# Mutations in a minibinder against an ArsR/SmtB family transcription factor

The target is an ArsR/SmtB family transcription factor from Eubacteriales.

Target sequence: MEHGQERIRQLAIQFQRCQKTLAAIGDPTRQQIVLALLSGGCRGVRVGEVTAKSHLSRPAVSHHLGILREAGLISVRREGTKNYYYFDANQSLWAEMLGLFQLANDLITDAANQKMTEEDEV

Starting binder sequence: HDNDEENKKLEKILKKLQKIHDVSRKAFNETFARFAEALKYYLEEGLGDKEALRKLIRALKRFVKAAIIEFTVLLLMAMVMRRLEENQ

Predicted complex (target, then binder):
């Protein structure tokens, strides 16, 4: 009981860390930016390209790119005076998401096992 | 020339993925919200309550399933879009 509650608290901590990333992926407006970024591949995309594809104002696109960058979803590469935004698989995104889903699976499995054990004892 | 036939196939696939994505995105958002509500309730009011824990685990299962589907659809869409851009 107390051990299970501690792991739920750990789930909450990991969910909070991933929450900006998860919310960004689920947000219809930010999803347009996410798809534009994905289509640019390793080369990346400039703010103007994202703006054109998303139908948002340039300041709004820059704001959302900032949020995605702070969440660890994207990085920026400079070539001369041009900034290219891209998904950086080596950043924290996949590691944090993997950790969250691994913990979730462990909790689901343990809950099933603990229910079975409690039934055997009763 | 050779890209024209491939692009026609890729555009058809992208259209199908977009229809699937309309559904998977909504399921992801709904299960995300329901899991967040269940987690907040459990931590704030439901500690030690077996029913609250059961509801939390159910919401977690549904969220995990919906998230896997949504991420898969997004990745597939991105791969098709990248190939279409490479062919231009």
């Amino acid at each position: 009981m107390e051990h299970g509650q501690e792991r739920i608290r750990q789930l909450a901590i990991q969910f909070q860390r991933c929450q900006k990333t998860l919310a960004a992926i689920g947000d219809p407006t930010r999803q347009q930016i996410v798809l534009a970024l994905l289509s640019g591949g390793c080369r990346g995309v400039r703010v103007g390209e994202v703006t054109a594809k998303s139908h948002l104002s340039r300041p709004a696109v820059s704001h959302h790119l900032g949020i995605l960058r702070e969440a660890g979803l994207i990085s920026v590469r400079r070539e001369g005076t041009k900034n290219y935004y891209y998904f950086d698989a080596n950043q924290s995104l996949w590691a944090e998401m993997l950790g969250l889903f691994q913990l979730a699976n462990d909790l689901i499995t343990d809950a099933a096992n603990q229910k079975m054990t409690e039934e055997d004892e009763v | 020339h050779d890209n024209d036939e491939e692009n026609k196939k890729l555009e058809k696939i992208l259209k199908k993925l977009q229809k699937i994505h309309d559904v998977s995105r909504k399921a992801f958002n709904e299960t995300f919200a329901r899991f967040a509500e269940a987690l907040k309730y459990y931590l704030e009011e439901g500690l030690g309550d077996k029913e609250a824990l059961r509801k939390l685990i159910r919401a977690l299962k549904r969220f995990v399933k919906a998230a896997i589907i949504e991420f898969t659809v997004l990745l597939l869409m991105a791969m098709v879009m990248r190939r279409l851009e490479e062919n231009q």

All structures and binding effects described here are computed predictions, not measurements.

1. With L60->W, the modelled complex seems far more loosely bound. In the starting design, L60 on the binder's second helix nestles among target residues L11, A104, L107 and I108. Tryptophan leaves the binder without a reliable placement, suggesting that its large indole ring does not fit this hydrophobic pocket. The starting design remains the running best.

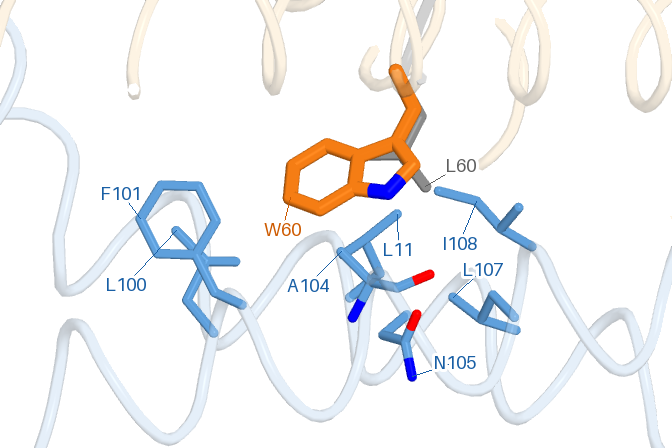
L60->W, overlaid on the earlier design's pose near target L11, A104, L107 and I108, with the old side chain gray, the new one orange and target residues blue. Only one of the repeated predictions is pictured each time, with dashes for its possible hydrogen bonds; only those that persist from model to model count as bonds in the text.

2. The L39->I variant is predicted to bind the target less avidly than the running best. Both side chains reach from the first helix to target A12 and F15, and the variant adds a hydrogen bond from binder R82 to the backbone of target S39. These contacts do not explain the loss, though isoleucine's branch near the backbone may suit the helix less well. L39 stays.

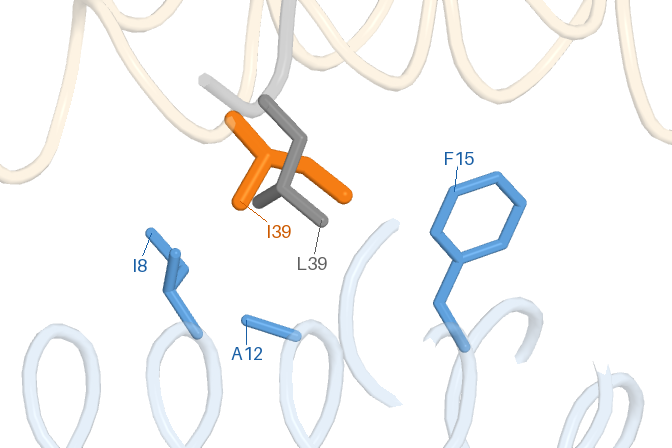
L39->I beside target I8, A12 and F15.

3. After L47->Y, the computed interaction is essentially undisturbed. L47 lies in the binder's loop and only grazes target Q5 and R9, whereas tyrosine rests against Q5. Closer contact with this polar side chain apparently adds little, and the mutation is not kept.

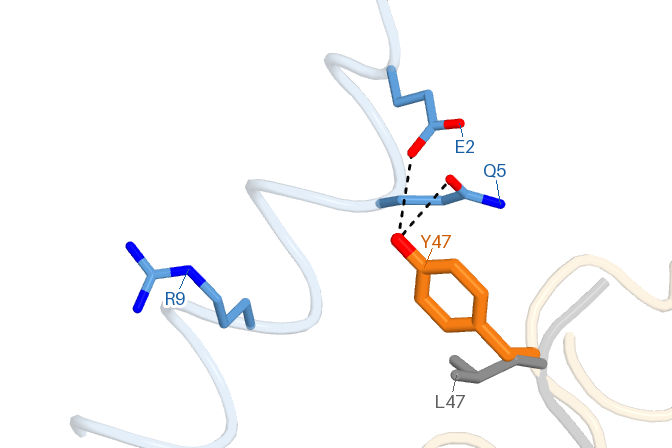
L47->Y with target E2, Q5 and R9.

4. From what the model says, L39->N likely diminishes binding severely. Leucine covers target A12 and F15, but with asparagine no dependable arrangement of the complex emerges. A polar amide is probably a poor partner for these nonpolar groups. Together with the isoleucine result, this suggests that both shape and hydrophobicity matter here, and leucine is retained.

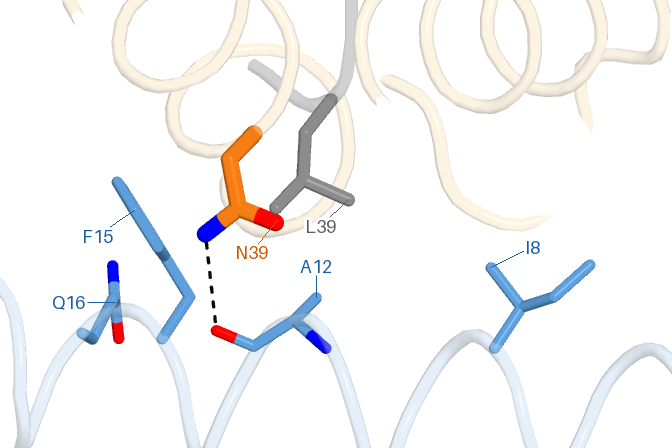
L39->N near target I8, A12, F15 and Q16.

5. Under F28->Y, predicted binding to the target is better. F28, on the first helix, lies against target L22 and G26. Tyrosine preserves those contacts, reaches target I25 and forms a hydrogen bond to the backbone of L22. The added hydroxyl plausibly supplies a polar anchor while the ring keeps its fit. This variant becomes the running best.

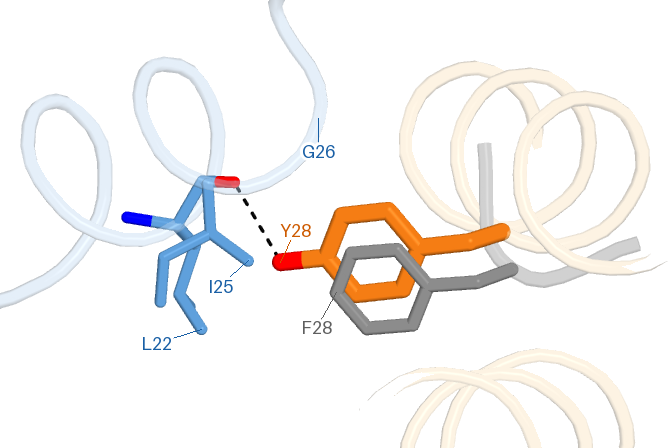
F28->Y beside target L22, I25 and G26.

6. The F32->W variant is expected to bind much less strongly. F32, a helical turn beyond binder Y28, meets target F15, Q19, L22 and A23. Tryptophan loses Q19, while elsewhere binder R82 gains a hydrogen bond to the backbone of target L38. Such modest changes hardly account for so large a drop, but the bigger ring may strain the fit. F32 stays.

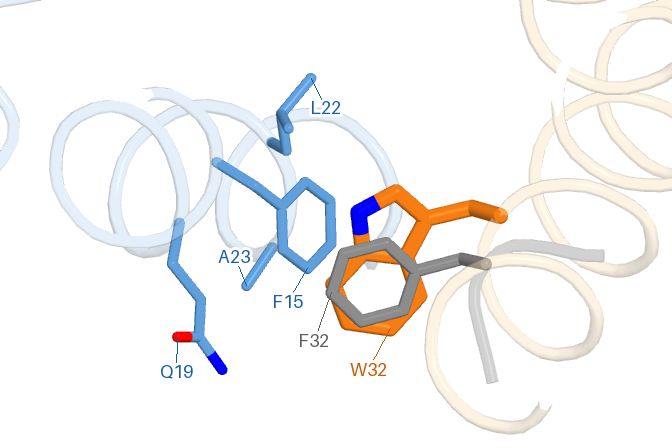
F32->W among target F15, Q19, L22 and A23.

7. With D22->E, the modelled complex seems about as tightly bound as before. Neither side chain at this first-helix position makes lasting contact with the target. Lengthening the residue while preserving its negative charge presumably leaves the interface alone, and the running best keeps D22.

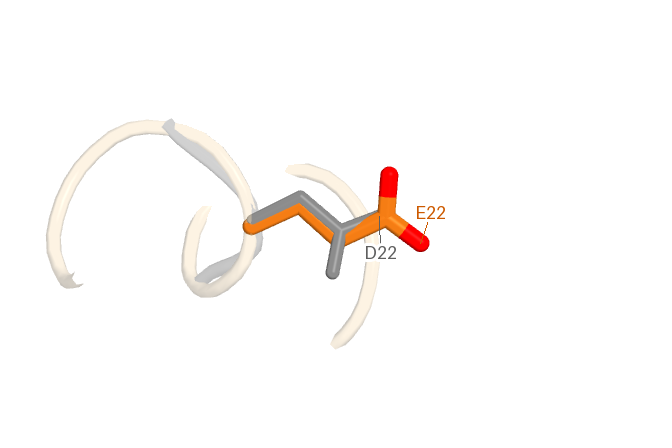
D22->E, with no target residue close enough to be drawn.

8. The Y28->W variant is predicted to bind far less avidly than the running best. Tryptophan still touches target L22 and I25, but gives up both the contact with G26 and the hydrogen bond to the L22 backbone. The site appears to suit a single ring tipped with a hydroxyl much better than a broad fused ring. Y28 is retained.

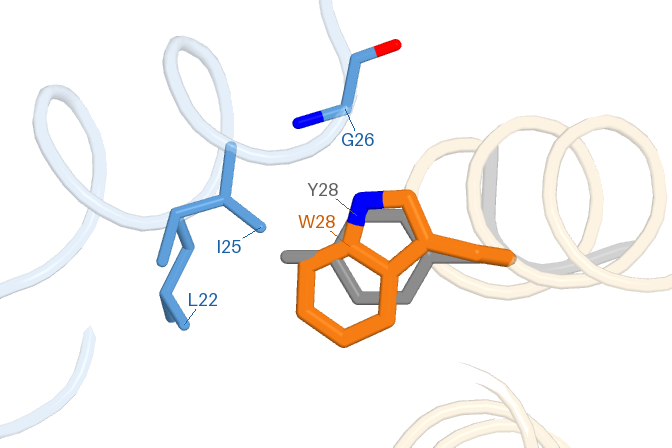
Y28->W beside target L22, I25 and G26.

9. Due to L60->F, the computed interaction is badly undermined. Leucine fits among target L11, A104, L107 and I108, whereas the phenylalanine variant cannot be placed with any certainty. As with tryptophan, being hydrophobic is not enough, probably because a rigid aromatic ring needs more room than the pocket offers. L60 stays.

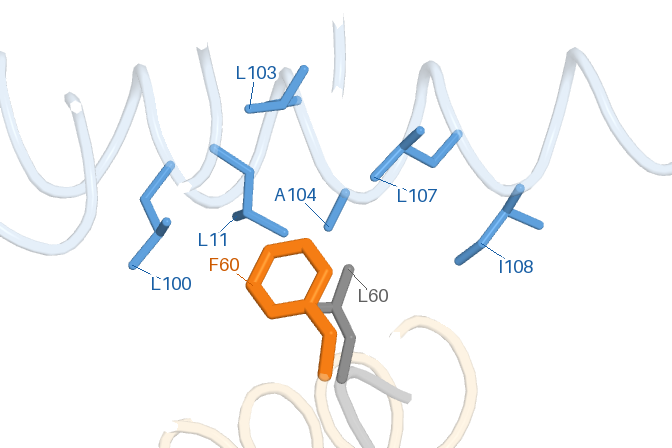
L60->F near target L11, A104, L107 and I108.

10. According to the model, V64->M likely diminishes binding. V64, on the second helix, touches target F101 and I108. Methionine keeps both and extends to target A104, but the neighboring binder residue F63 loses its contact with F101. The longer side chain may gain its reach at the expense of the surrounding packing, and it is not adopted.

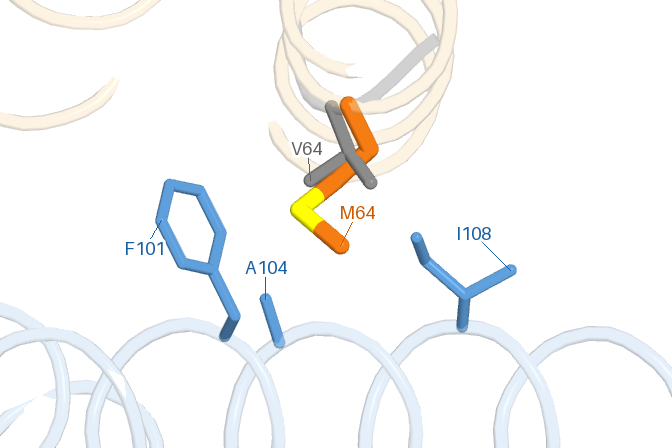
V64->M with target F101, A104 and I108.

11. Under A36->L, predicted binding is worse. Either residue at this first-helix position touches target F15. With leucine, however, binder F32 parts from target Q19, binder L39 from target F15, and binder F63 from target F101. Alanine's small size seems to let the helices sit close to the target, and A36 remains.

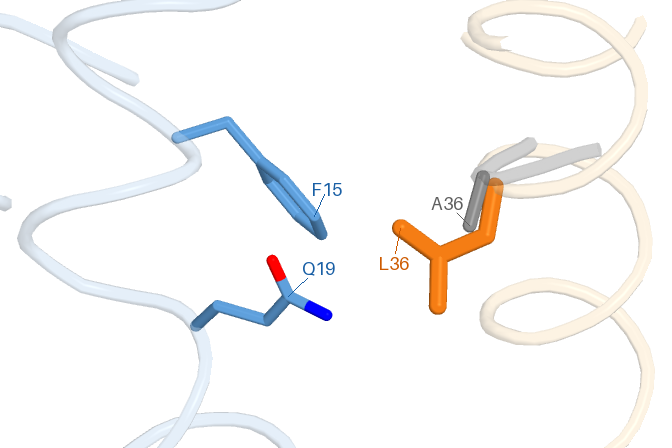
A36->L beside target F15 and Q19.

12. The H21->R variant is expected to bind more strongly. H21, on the first helix, forms a hydrogen bond with target Q31, while arginine only brushes Q31, Q32 and L35. Nearby, binder R25 gains a contact with target G26. This end of the helix may settle more favorably, but the contacts offer no clear explanation. R21 joins Y28 in the running best.

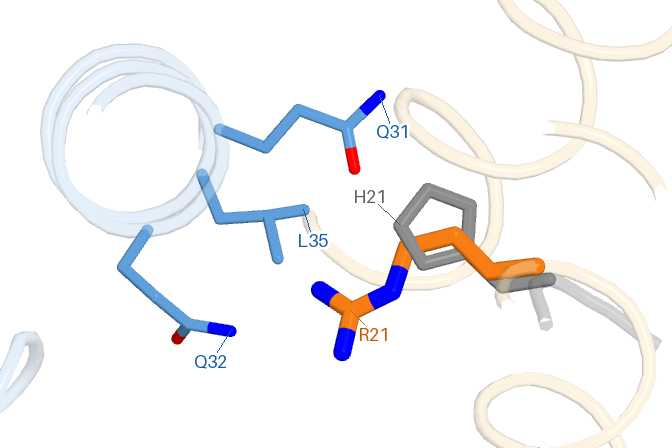
H21->R near target Q31, Q32 and L35.

13. With F32->M, the modelled complex seems about as tightly bound. Methionine holds on to target F15 and L22 but loses Q19 and A23. Elsewhere, binder R21, L43 and F63 gain contacts with target Q31, R9 and F15 respectively, while binder R25 leaves Q31 and binder L39 leaves F15. These shifts may cancel out, with flexible methionine adapting where tryptophan could not. The running best keeps F32.

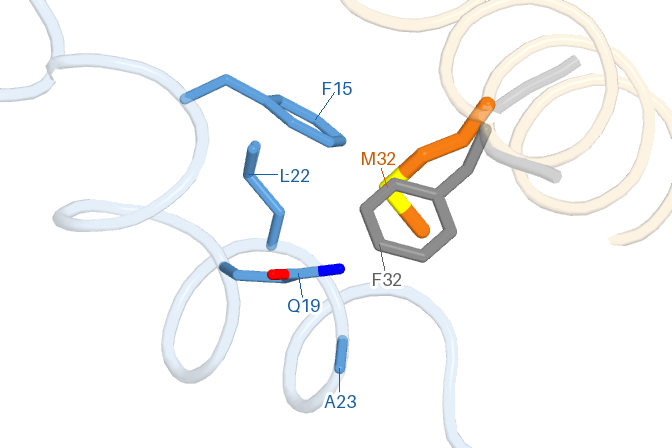
F32->M among target F15, Q19, L22 and A23.

14. The R25->T variant is predicted to bind about as well as the running best. R25, on the first helix, lies along target G26, P28 and Q31. Threonine keeps G26, loses P28 and forms a hydrogen bond with Q31, while binder R82 comes to rest against target S39. The new interactions may offset the shorter side chain's lost packing. R25 stays.

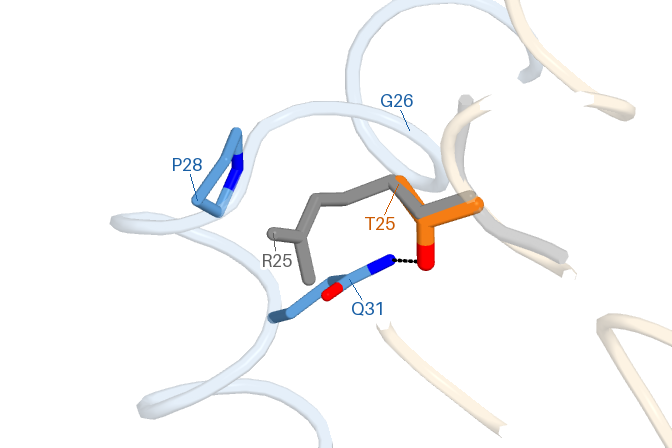
R25->T with target G26, P28 and Q31.

15. After I57->M, the computed interaction is largely undisturbed. Isoleucine on the second helix touches target A111. Methionine meets target L107 instead, and binder L53 loses contact with target I8. This looks like a redistribution of hydrophobic contact with no net benefit, and it is not carried forward.

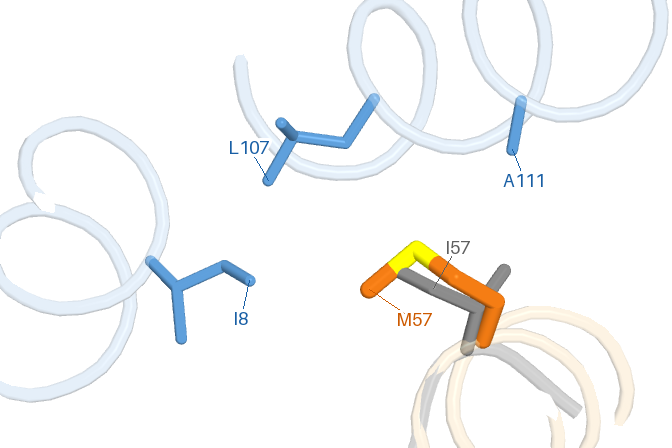
I57->M near target I8, L107 and A111.

16. From what the model says, L60->W, now made alongside R21 and Y28, likely diminishes binding sharply. Replacing the leucine that sits among target L11, A104, L107 and I108 again leaves the binder's position uncertain. The mutations on the first helix apparently do nothing to make room in this pocket, and L60 is retained.

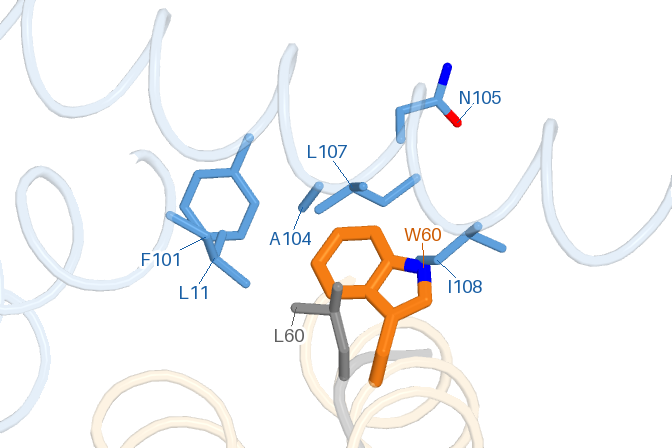
L60->W, overlaid on the earlier design's pose near target L11, F101, A104, L107 and I108.

17. Under K61->Y, predicted binding is practically unaffected. Lysine and tyrosine both lean from the second helix onto target I108. The hydrocarbon portion of lysine probably serves this contact as well as a ring does, and its charge seems dispensable. K61 stays.

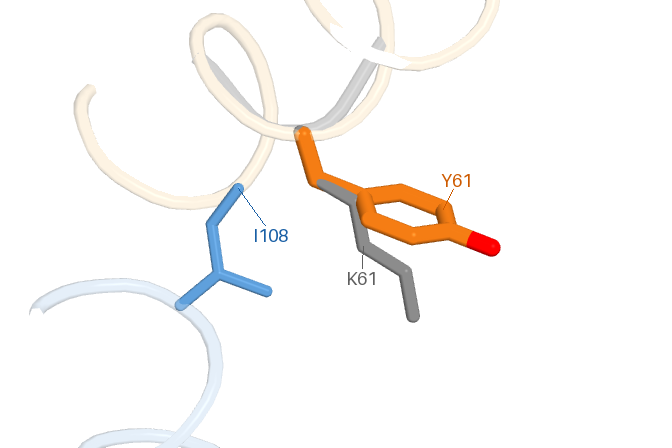
K61->Y beside target I108.

18. The R25->L variant is expected to bind about as strongly. Leucine preserves arginine's contacts with target G26, P28 and Q31. Binder R21 gains a hydrogen bond to Q31, while binder Y28 loses its packing against target L22 and I25. As with threonine, the result suggests that position 25 does not need a positive charge. The mutation is not kept.

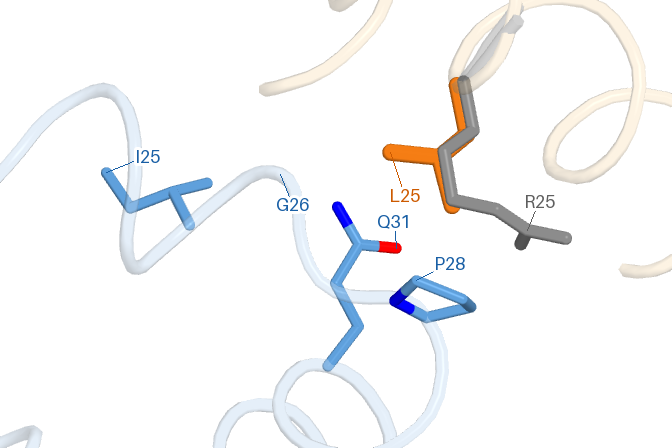
R25->L with target I25, G26, P28 and Q31.

The best design overall carries H21->R/F28->Y and is predicted to bind far better than the starting design, with a confidently modelled interface.

Final binder sequence: HDNDEENKKLEKILKKLQKIRDVSRKAYNETFARFAEALKYYLEEGLGDKEALRKLIRALKRFVKAAIIEFTVLLLMAMVMRRLEENQ

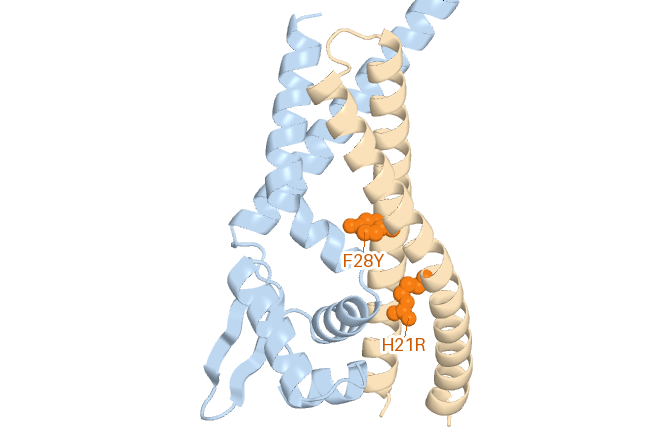
The whole final complex, with the target pale blue, the binder pale orange and the side chains changed by H21->R/F28->Y as orange spheres.

The predictions favor a binder whose two helices present a closely fitted, mostly hydrophobic face. On the first helix, F32, F35, A36 and L39 gather around target F15. On the second, L60 fills the pocket formed by target L11, A104, L107 and I108, while binder F63, V64, A67 and F71 surround target F101. Polar links, untested by mutation, join binder N29 to the backbone of target G26, binder E70 to target Q31, binder R82 to the backbone of target L38 and S39, and binder E85 to target K53.

The preferred binder side chains are tyrosine at 28, where it can bond to the target backbone, and arginine at 21, for less evident reasons. Leucine is favored at 39 and 60, small alanine at 36, compact valine at 64, and phenylalanine or methionine at 32. Positions 22, 25, 47, 57 and 61 tolerate the substitutions tried without benefiting from them. The predictions weigh most heavily against aromatic rings at 60, tryptophan at 28 or 32 and polar asparagine at 39, and also disfavor isoleucine at 39 and added bulk at 36 or 64.